A tryptophan sat on an edge-forming strand of the target, a putative pterin-4-alpha-carbinolamine dehydratase from Roseobacteraceae, beside a helix bearing two phenylalanines and a methionine. An 80-residue minibinder was modelled against this surface and altered by one or two replacements at a time, each mutant being compared with the best design so far, the incumbent. All structures and binding effects described here were computed, and none was measured.

Target sequence: MTELLSRAELNTFVTPLENTGWTRTHDGHALSKTFVFADFVSAFDWMTRVARISQEMNHHPEWTNVYKTVAVTLTTHDANGLTMKDITLAQDMDKAANA

Starting binder: MMRFKSSFDEPNPPKEEVLEAIRIALDFLKRLARMFRGEEVEVEMAVPNVTAEEAMAALGDEPRVRATFEDNTLRLSLRL

Predicted structure:
């Protein structure tokens, strides 16, 4: 498992994600974002794309679909906080949503 | 096991929207099961305003998909 992000790494990698709608949650141990799509099928298509990435990384989001939206929380449970796996998956989720 | 949860953001969505969501979730389940062969994939949906008969009918003829309906919750699972 990847190590917890340092303060410098958090400043470098989390700030840009906050600019794309992610927030730190769970006392700073997680990143959360709700993605909004045009319709139900678009939300499920996006989840399909992310599922492949998640499997390749062996890193899985906590996520729930509500109609056109998907609420996501990312954390690294073994590290009890944020690691580069969370950052990478968040970035890939944003990319998949803009594709 | 891969689990996905789905629901609606209003208490009384139109029935036809719920039935279509069931069909979309079924397609999703099948795509993921093909992608992750050997793993069980499960989708759990809150499906208001439909009967069990209507929900099962929306699934069509899918002999490999296990489906249960209880308390307005539809559970679909598949392993390929």
């Amino acid at each position: 498992m990847t190590e917890l992000l340092s303060r410098a790494e958090l400043n470098t990698f989390v700030t840009p994600l906050e600019n794309t709608g992610w927030t730190r949650t769970h006392d700073g141990h997680a990143l959360s974002k709700t993605f909004v799509f045009a319709d139900f099928v678009s939300a499920f298509d996006w989840m399909t794309r992310v599922a492949r990435i998640s499997q390749e990384m062996n890193h899985h989001p906590e996520w729930t679909n509500v109609y056109k939206t998907v609420a996501v929380t990312l954390t690294t449970h073994d590290a009890n906080g944020l690691t580069m796996k969370d950052i990478t998956l968040a970035q890939d989720m944003d990319k998949a949503a803009n594709a | 096991m891969m689990r996905f949860k789905s629901s609606f953001d209003e208490p009384n969505p139109p029935k036809e929207e719920v039935l279509e969501a069931i069909r979309i979730a079924l397609d999703f389940l099948k795509r993921l099961a093909r992608m992750f062969r050997g793993e069980e994939v499960e989708v759990e949906m809150a499906v208001p305003n439909v009967t069990a008969e209507e929900a099962m009918a929306a699934l069509g003829d899918e002999p490999r998909v296990r489906a249960t309906f209880e308390d307005n919750t539809l559970r679909l699972s598949l392993r390929l």

The binder's first strand paired with the target's, Lys5 and Ser7 making backbone hydrogen bonds to target Asn65, and Ser7 to target Tyr67 as well. Its first helix laid Ala21, Ile24, Ala25 and Phe28 across a nonpolar patch formed by target Phe40, Val41, Phe44 and Met47.

Next to the starting design, the S6V/I24V mutant was predicted to bind far worse. Binder Ser6 had hydrogen-bonded to target Asn65, and binder Ile24 had rested against target Phe40, Val41 and Phe44. Valine lacks the hydroxyl of one and is shorter than the other, but no reliable model of the complex emerged to show which loss mattered.

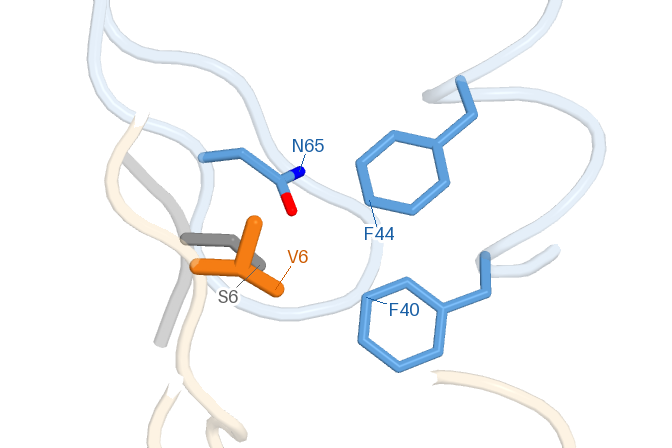
S6V near target Phe40, Phe44 and Asn65, with the old side chain gray, the new one orange and target residues blue. Each close-up shows one of several predicted models, with close polar atoms joined by dashes; the discussion ignores those that don't recur across predictions.

With S6A and A25V, the binder was predicted to hold the target less firmly. Its Ala6 touched target Phe44 and Asn65 but made no hydrogen bond, while its Val25 added target Phe40 to an existing contact with Phe44. The extra nonpolar contact may not have repaid the lost bond, or the valine may itself have fitted poorly.

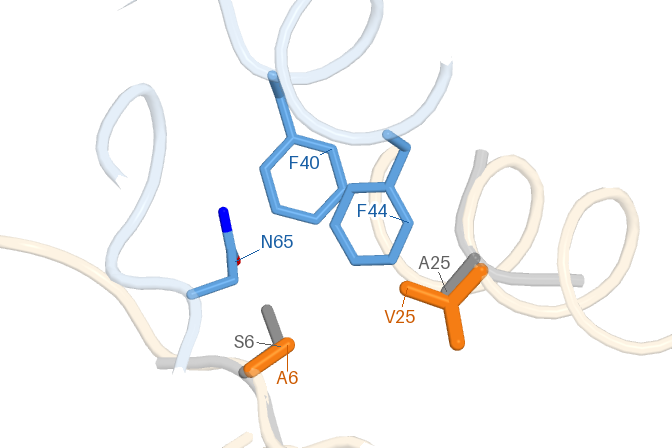
S6A and A25V beside target Phe40, Phe44 and Asn65.

For M35F with R37P, predicted binding improved, and this mutant became the incumbent. Binder Phe35, at the end of the helix, lay against target Arg52 as the methionine had, while loop position 37 made no lasting contact as either residue. Target Ala51 exchanged binder Phe36 for Phe4 as a partner. An aromatic ring can sit well against arginine, and proline can stiffen a loop, so either replacement could have helped.

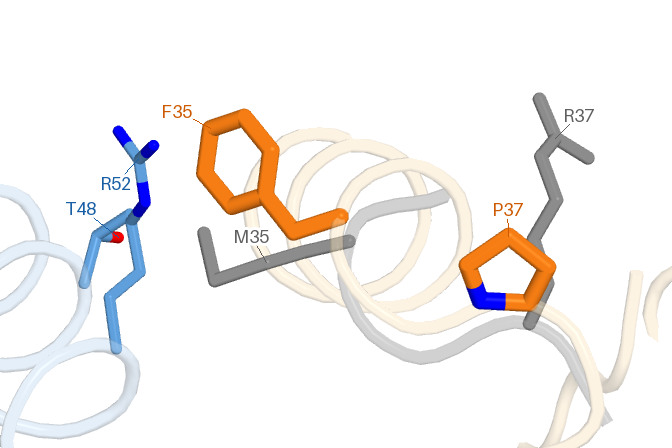
M35F and R37P, shown with target Thr48 and Arg52.

Compared with that incumbent, the F4V mutant was expected to bind better, and it took over. The phenylalanine on the binder's strand had touched target Ala51 and Trp63, whereas valine touched Met47 and Trp63. Binder Met2 moved from target Gln55 to His60 and Trp63, and binder Arg31 lost its salt bridge to target Asp45. Valine favors strands, and its smaller size perhaps let the neighboring side chains settle around the tryptophan.

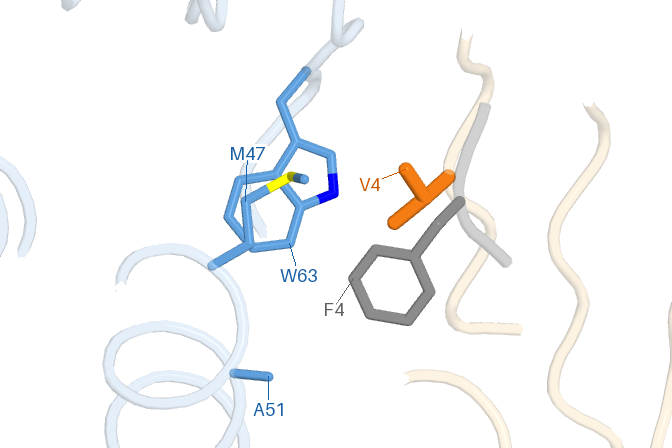
F4V among target Met47, Ala51 and Trp63.

Carrying S6V and S7L, the binder had a weaker predicted hold. Its Val6 reached target Phe40 and Phe44, and its Leu7 lay on target Thr64 and Val66 while keeping the backbone pairing. However, the side-chain hydrogen bond to target Asn65 disappeared, and binder Ile24 left target Val41. Added nonpolar contact had again failed to rescue a mutant lacking the serine hydroxyl.

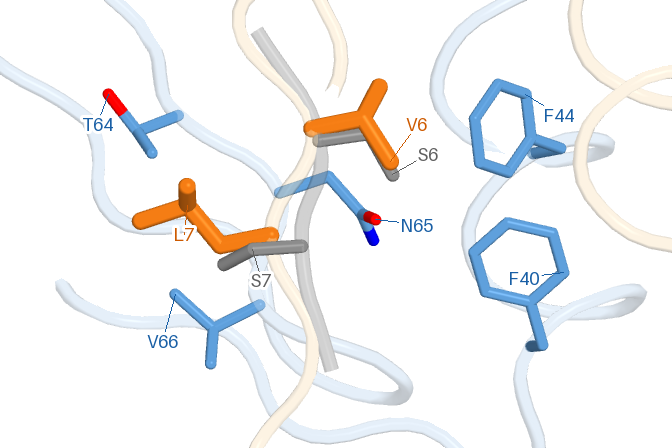
S6V and S7L against target Phe40, Phe44, Thr64, Asn65 and Val66.

The consequence of D9E with F28L was a steep fall in computed binding. Binder Asp9 had leaned on target Tyr67 from a loop, and binder Phe28 had spanned target Phe44, Met47 and Thr48 from the helix. The mutant could not be placed with confidence. Shrinking a central aromatic residue seemed the likelier cause, though the longer acid could not be excluded.

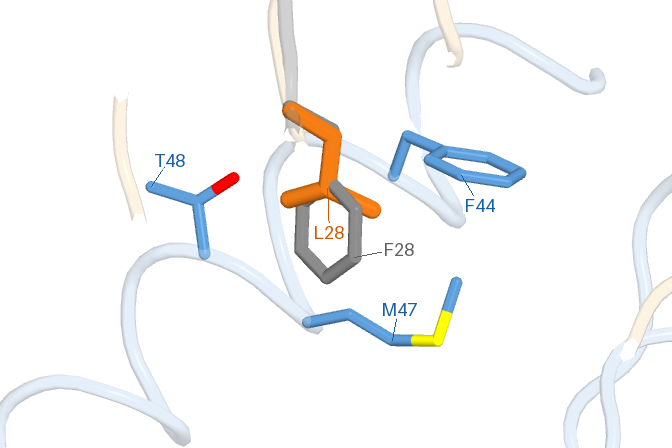
F28L, laid onto the earlier design's pose, with target Phe44, Met47 and Thr48.

Against the incumbent, the A25E/F36Y mutant was predicted to bind much more weakly, and its position on the target was uncertain. Binder Ala25 had only grazed target Phe44, and binder Phe36 had rested on target Gln55. Glutamate would bring a charge next to the nonpolar patch, a plausible penalty, but its effect was not separated from the tyrosine's.

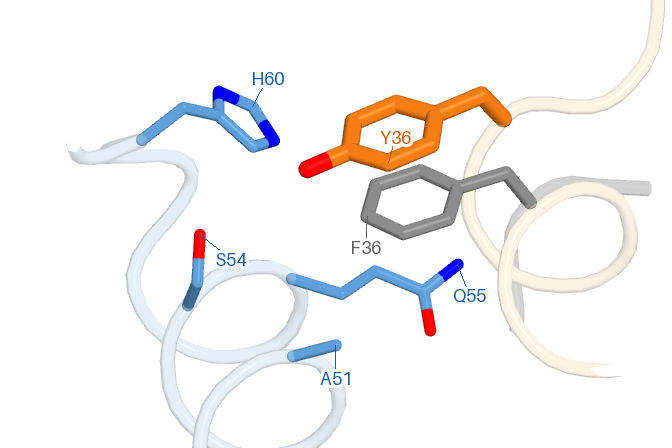
F36Y near target Ala51, Ser54, Gln55 and His60.

With F28V alone, the modelled grip was far weaker, and no dependable arrangement was found. Valine is probably too short to cover target Phe44, Met47 and Thr48 as the ring had, and it suits helices poorly. Together with the leucine mutant, this suggested that binder position 28 needed a large, flat side chain.

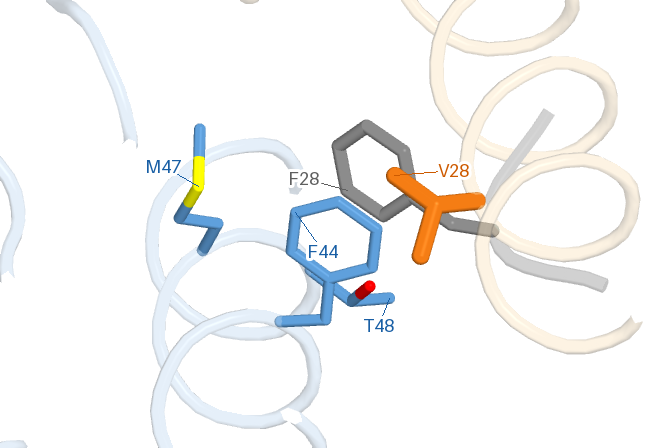
F28V facing target Phe44, Met47 and Thr48.

Under S6G, predicted binding also dropped sharply, leaving no trustworthy model of the complex. Here binder Ser6 was changed by itself, so the loss belonged to that position. Glycine cannot make the side-chain hydrogen bond to target Asn65, and its flexibility may also have loosened the paired strand.

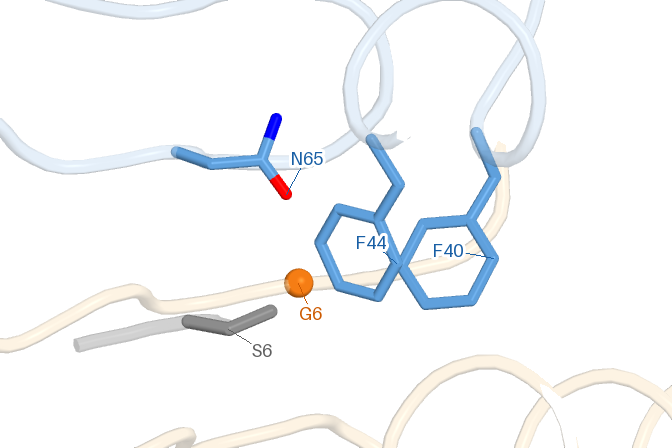
S6G beside target Phe40, Phe44 and Asn65.

Beside the incumbent, the A21G/L32Y mutant was computed to bind far worse. In the binder's helix, Gly21 kept only a trace of alanine's contact with target Phe40, while Tyr32 pressed on target Ala51, which leucine had scarcely reached. Among other shifts, binder Met2 left target Trp63 and binder Phe8 left target Tyr67. Glycine may have weakened the helix, or the bulky tyrosine may have displaced it.

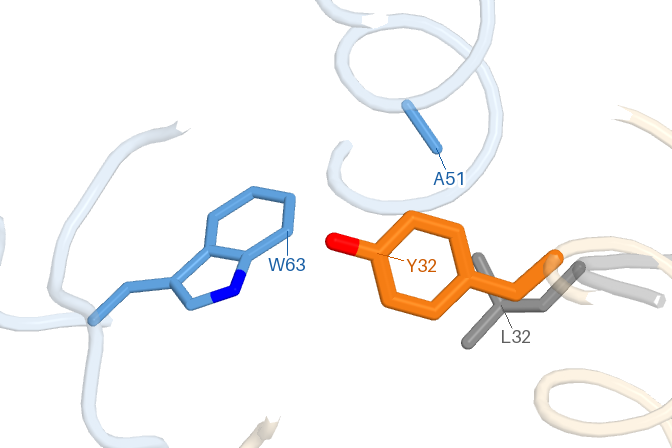
L32Y with target Ala51 and Trp63.

With F36L, the binder was expected to hold the target less tightly. Leucine kept the loop's contact with target Gln55, but binder Phe35 lost target Ala51. Binder Arg31 regained its salt bridge to target Asp45, and binder Arg3 formed a hydrogen bond with target Trp63. These contacts did not readily explain the decline.

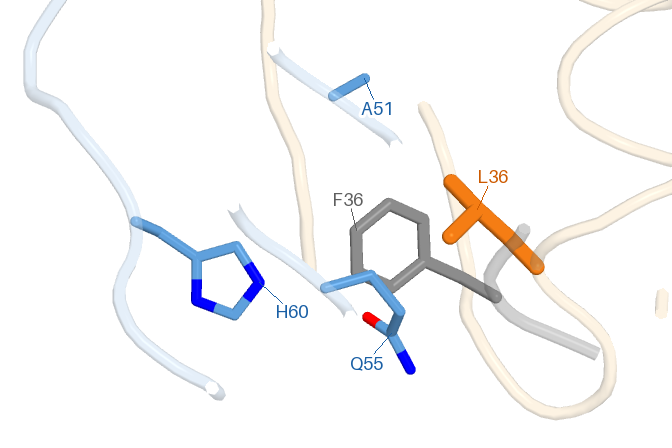
F36L near target Ala51, Gln55 and His60.

For K5S with F36T, predicted binding stayed about level, and the incumbent was retained. Binder Ser5 kept the bond to target Asn65, as expected of an interaction between backbones, and binder Thr36 still touched target Gln55. Binder Leu32 gained target Ala51, while binder Met2 lost target Trp63. Unless the replacements offset each other, neither the lysine nor the ring was essential.

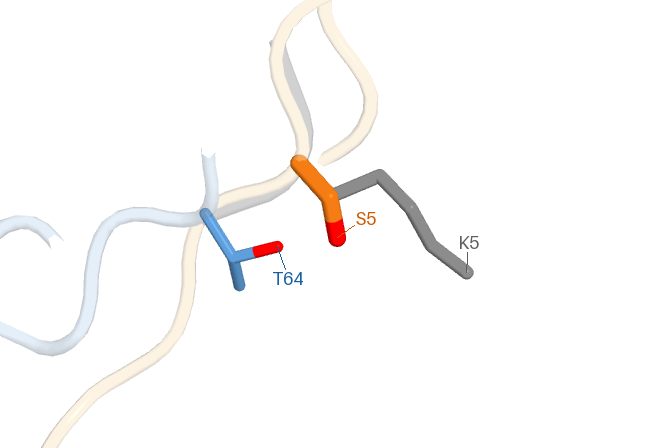
K5S alongside target Thr64.

Relative to the incumbent, the M1G/R31D mutant was predicted to bind better, and both replacements were carried forward. Binder position 1 had no persistent contact before or after, and Asp31 in the binder's helix touched target Thr48 just as arginine had. The contacts offered no explanation, although the result suggested that a positive charge at position 31 was dispensable.

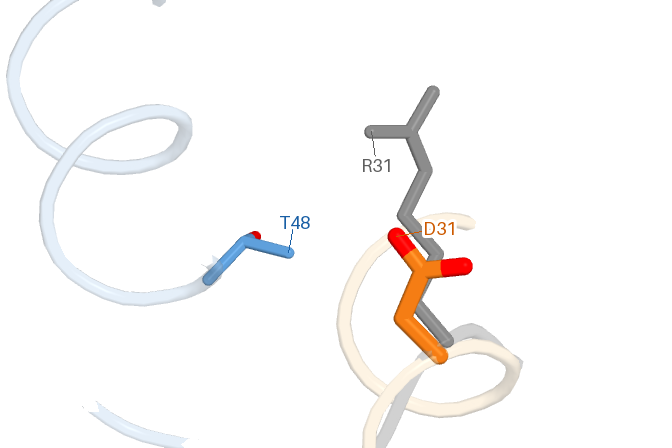
R31D next to target Thr48.

Given S6V and F36Y, the binder held the target less firmly in the prediction. Its Tyr36 kept the phenylalanine's contacts with target Gln55 and His60, adding hydrogen bonds to His60 and to the backbone of Ala51 and Gln55. Its Val6 again traded the bond to target Asn65 for contact with Phe40 and Phe44, and its Val4 lost target Met47. Any benefit from the tyrosine may have been masked by the valine.

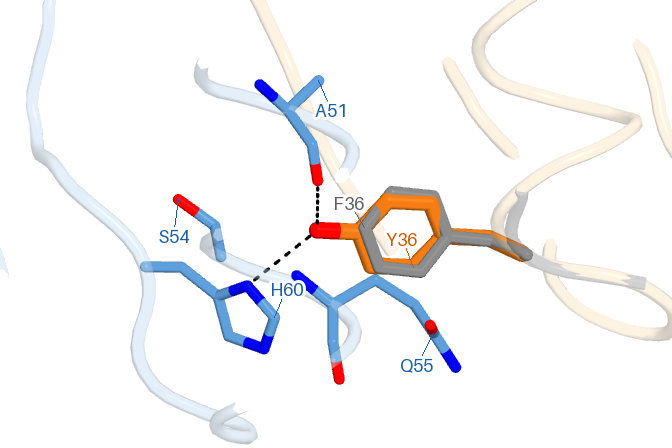
F36Y among target Ala51, Ser54, Gln55 and His60.

The effect of V4A with F36L was a large loss of predicted binding. Binder Ala4 hardly reached target Met47 and Trp63, and binder Leu36 kept target Gln55 but lost His60. Binder Met2 and Phe8 also parted from target Trp63 and Tyr67, respectively. F36L had been unfavorable earlier, and alanine probably added to the cost by leaving a gap beside the tryptophan.

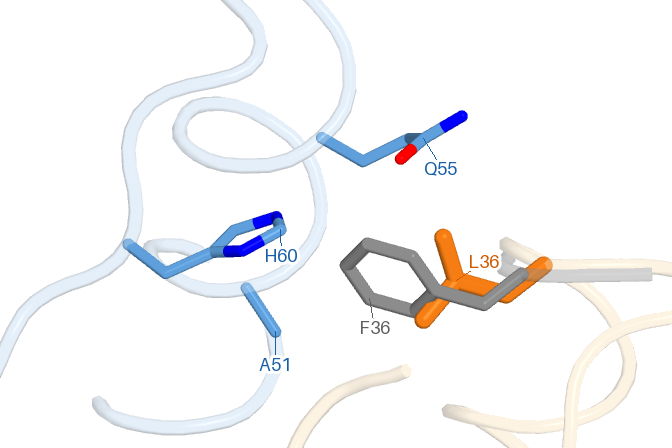
F36L beside target Ala51, Gln55 and His60.

Next to the current incumbent, the S6V/S7L mutant was predicted to bind far worse. As before, binder Val6 met target Phe40 and Phe44, binder Leu7 met target Thr64 and Val66, and the side-chain hydrogen bond to target Asn65 was lost. The pair was thus unfavorable in both backgrounds, though the contacts did not show why the penalty had grown.

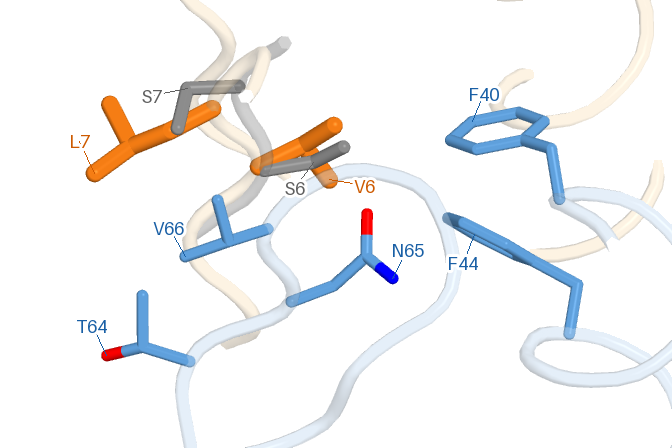
S6V and S7L with target Phe40, Phe44, Thr64, Asn65 and Val66.

The best design overall carried M1G, F4V, R31D, M35F and R37P. It was predicted to bind far better than the starting design, and its interface was modelled with confidence.

Final binder: GMRVKSSFDEPNPPKEEVLEAIRIALDFLKDLARFFPGEEVEVEMAVPNVTAEEAMAALGDEPRVRATFEDNTLRLSLRL

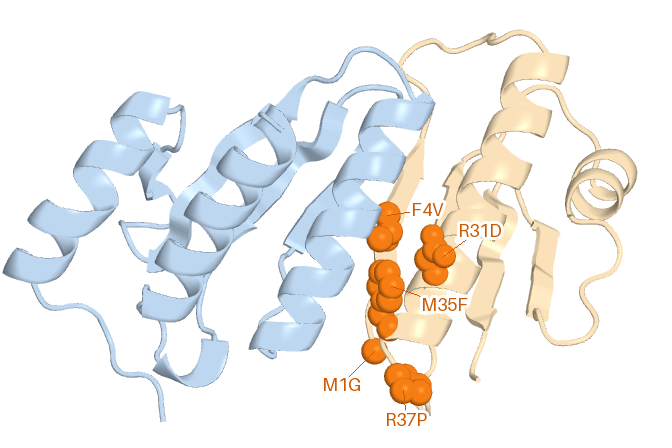
The whole final complex, with the target pale blue, the binder pale orange and side chains that differ from the start as orange spheres.

The predictions favored a binder that paired its strand, through positions 5 and 7, with the backbone of target Asn65 and Tyr67. Between them, position 6 called for serine, hydrogen-bonded to target Asn65, since every mutant lacking it fared worse. Position 4 suited a medium-sized, branched side chain against target Met47 and Trp63, with valine preferred to phenylalanine and probably to alanine. On the binder's helix, Phe28 was favored over target Phe44, Met47 and Thr48, supported by nonpolar Ala21 and Ile24 at target Phe40. Binder Phe35 against target Arg52 and Phe36 against Gln55 and His60 completed the interface, though threonine appeared tolerable at 36 and a salt bridge from position 31 seemed unnecessary. The predictions argued against shrinking binder position 28, placing leucine at 36, or giving up the hydroxyl at 6 for more nonpolar contact, and, less certainly, against glycine at 21 or a charge at 25.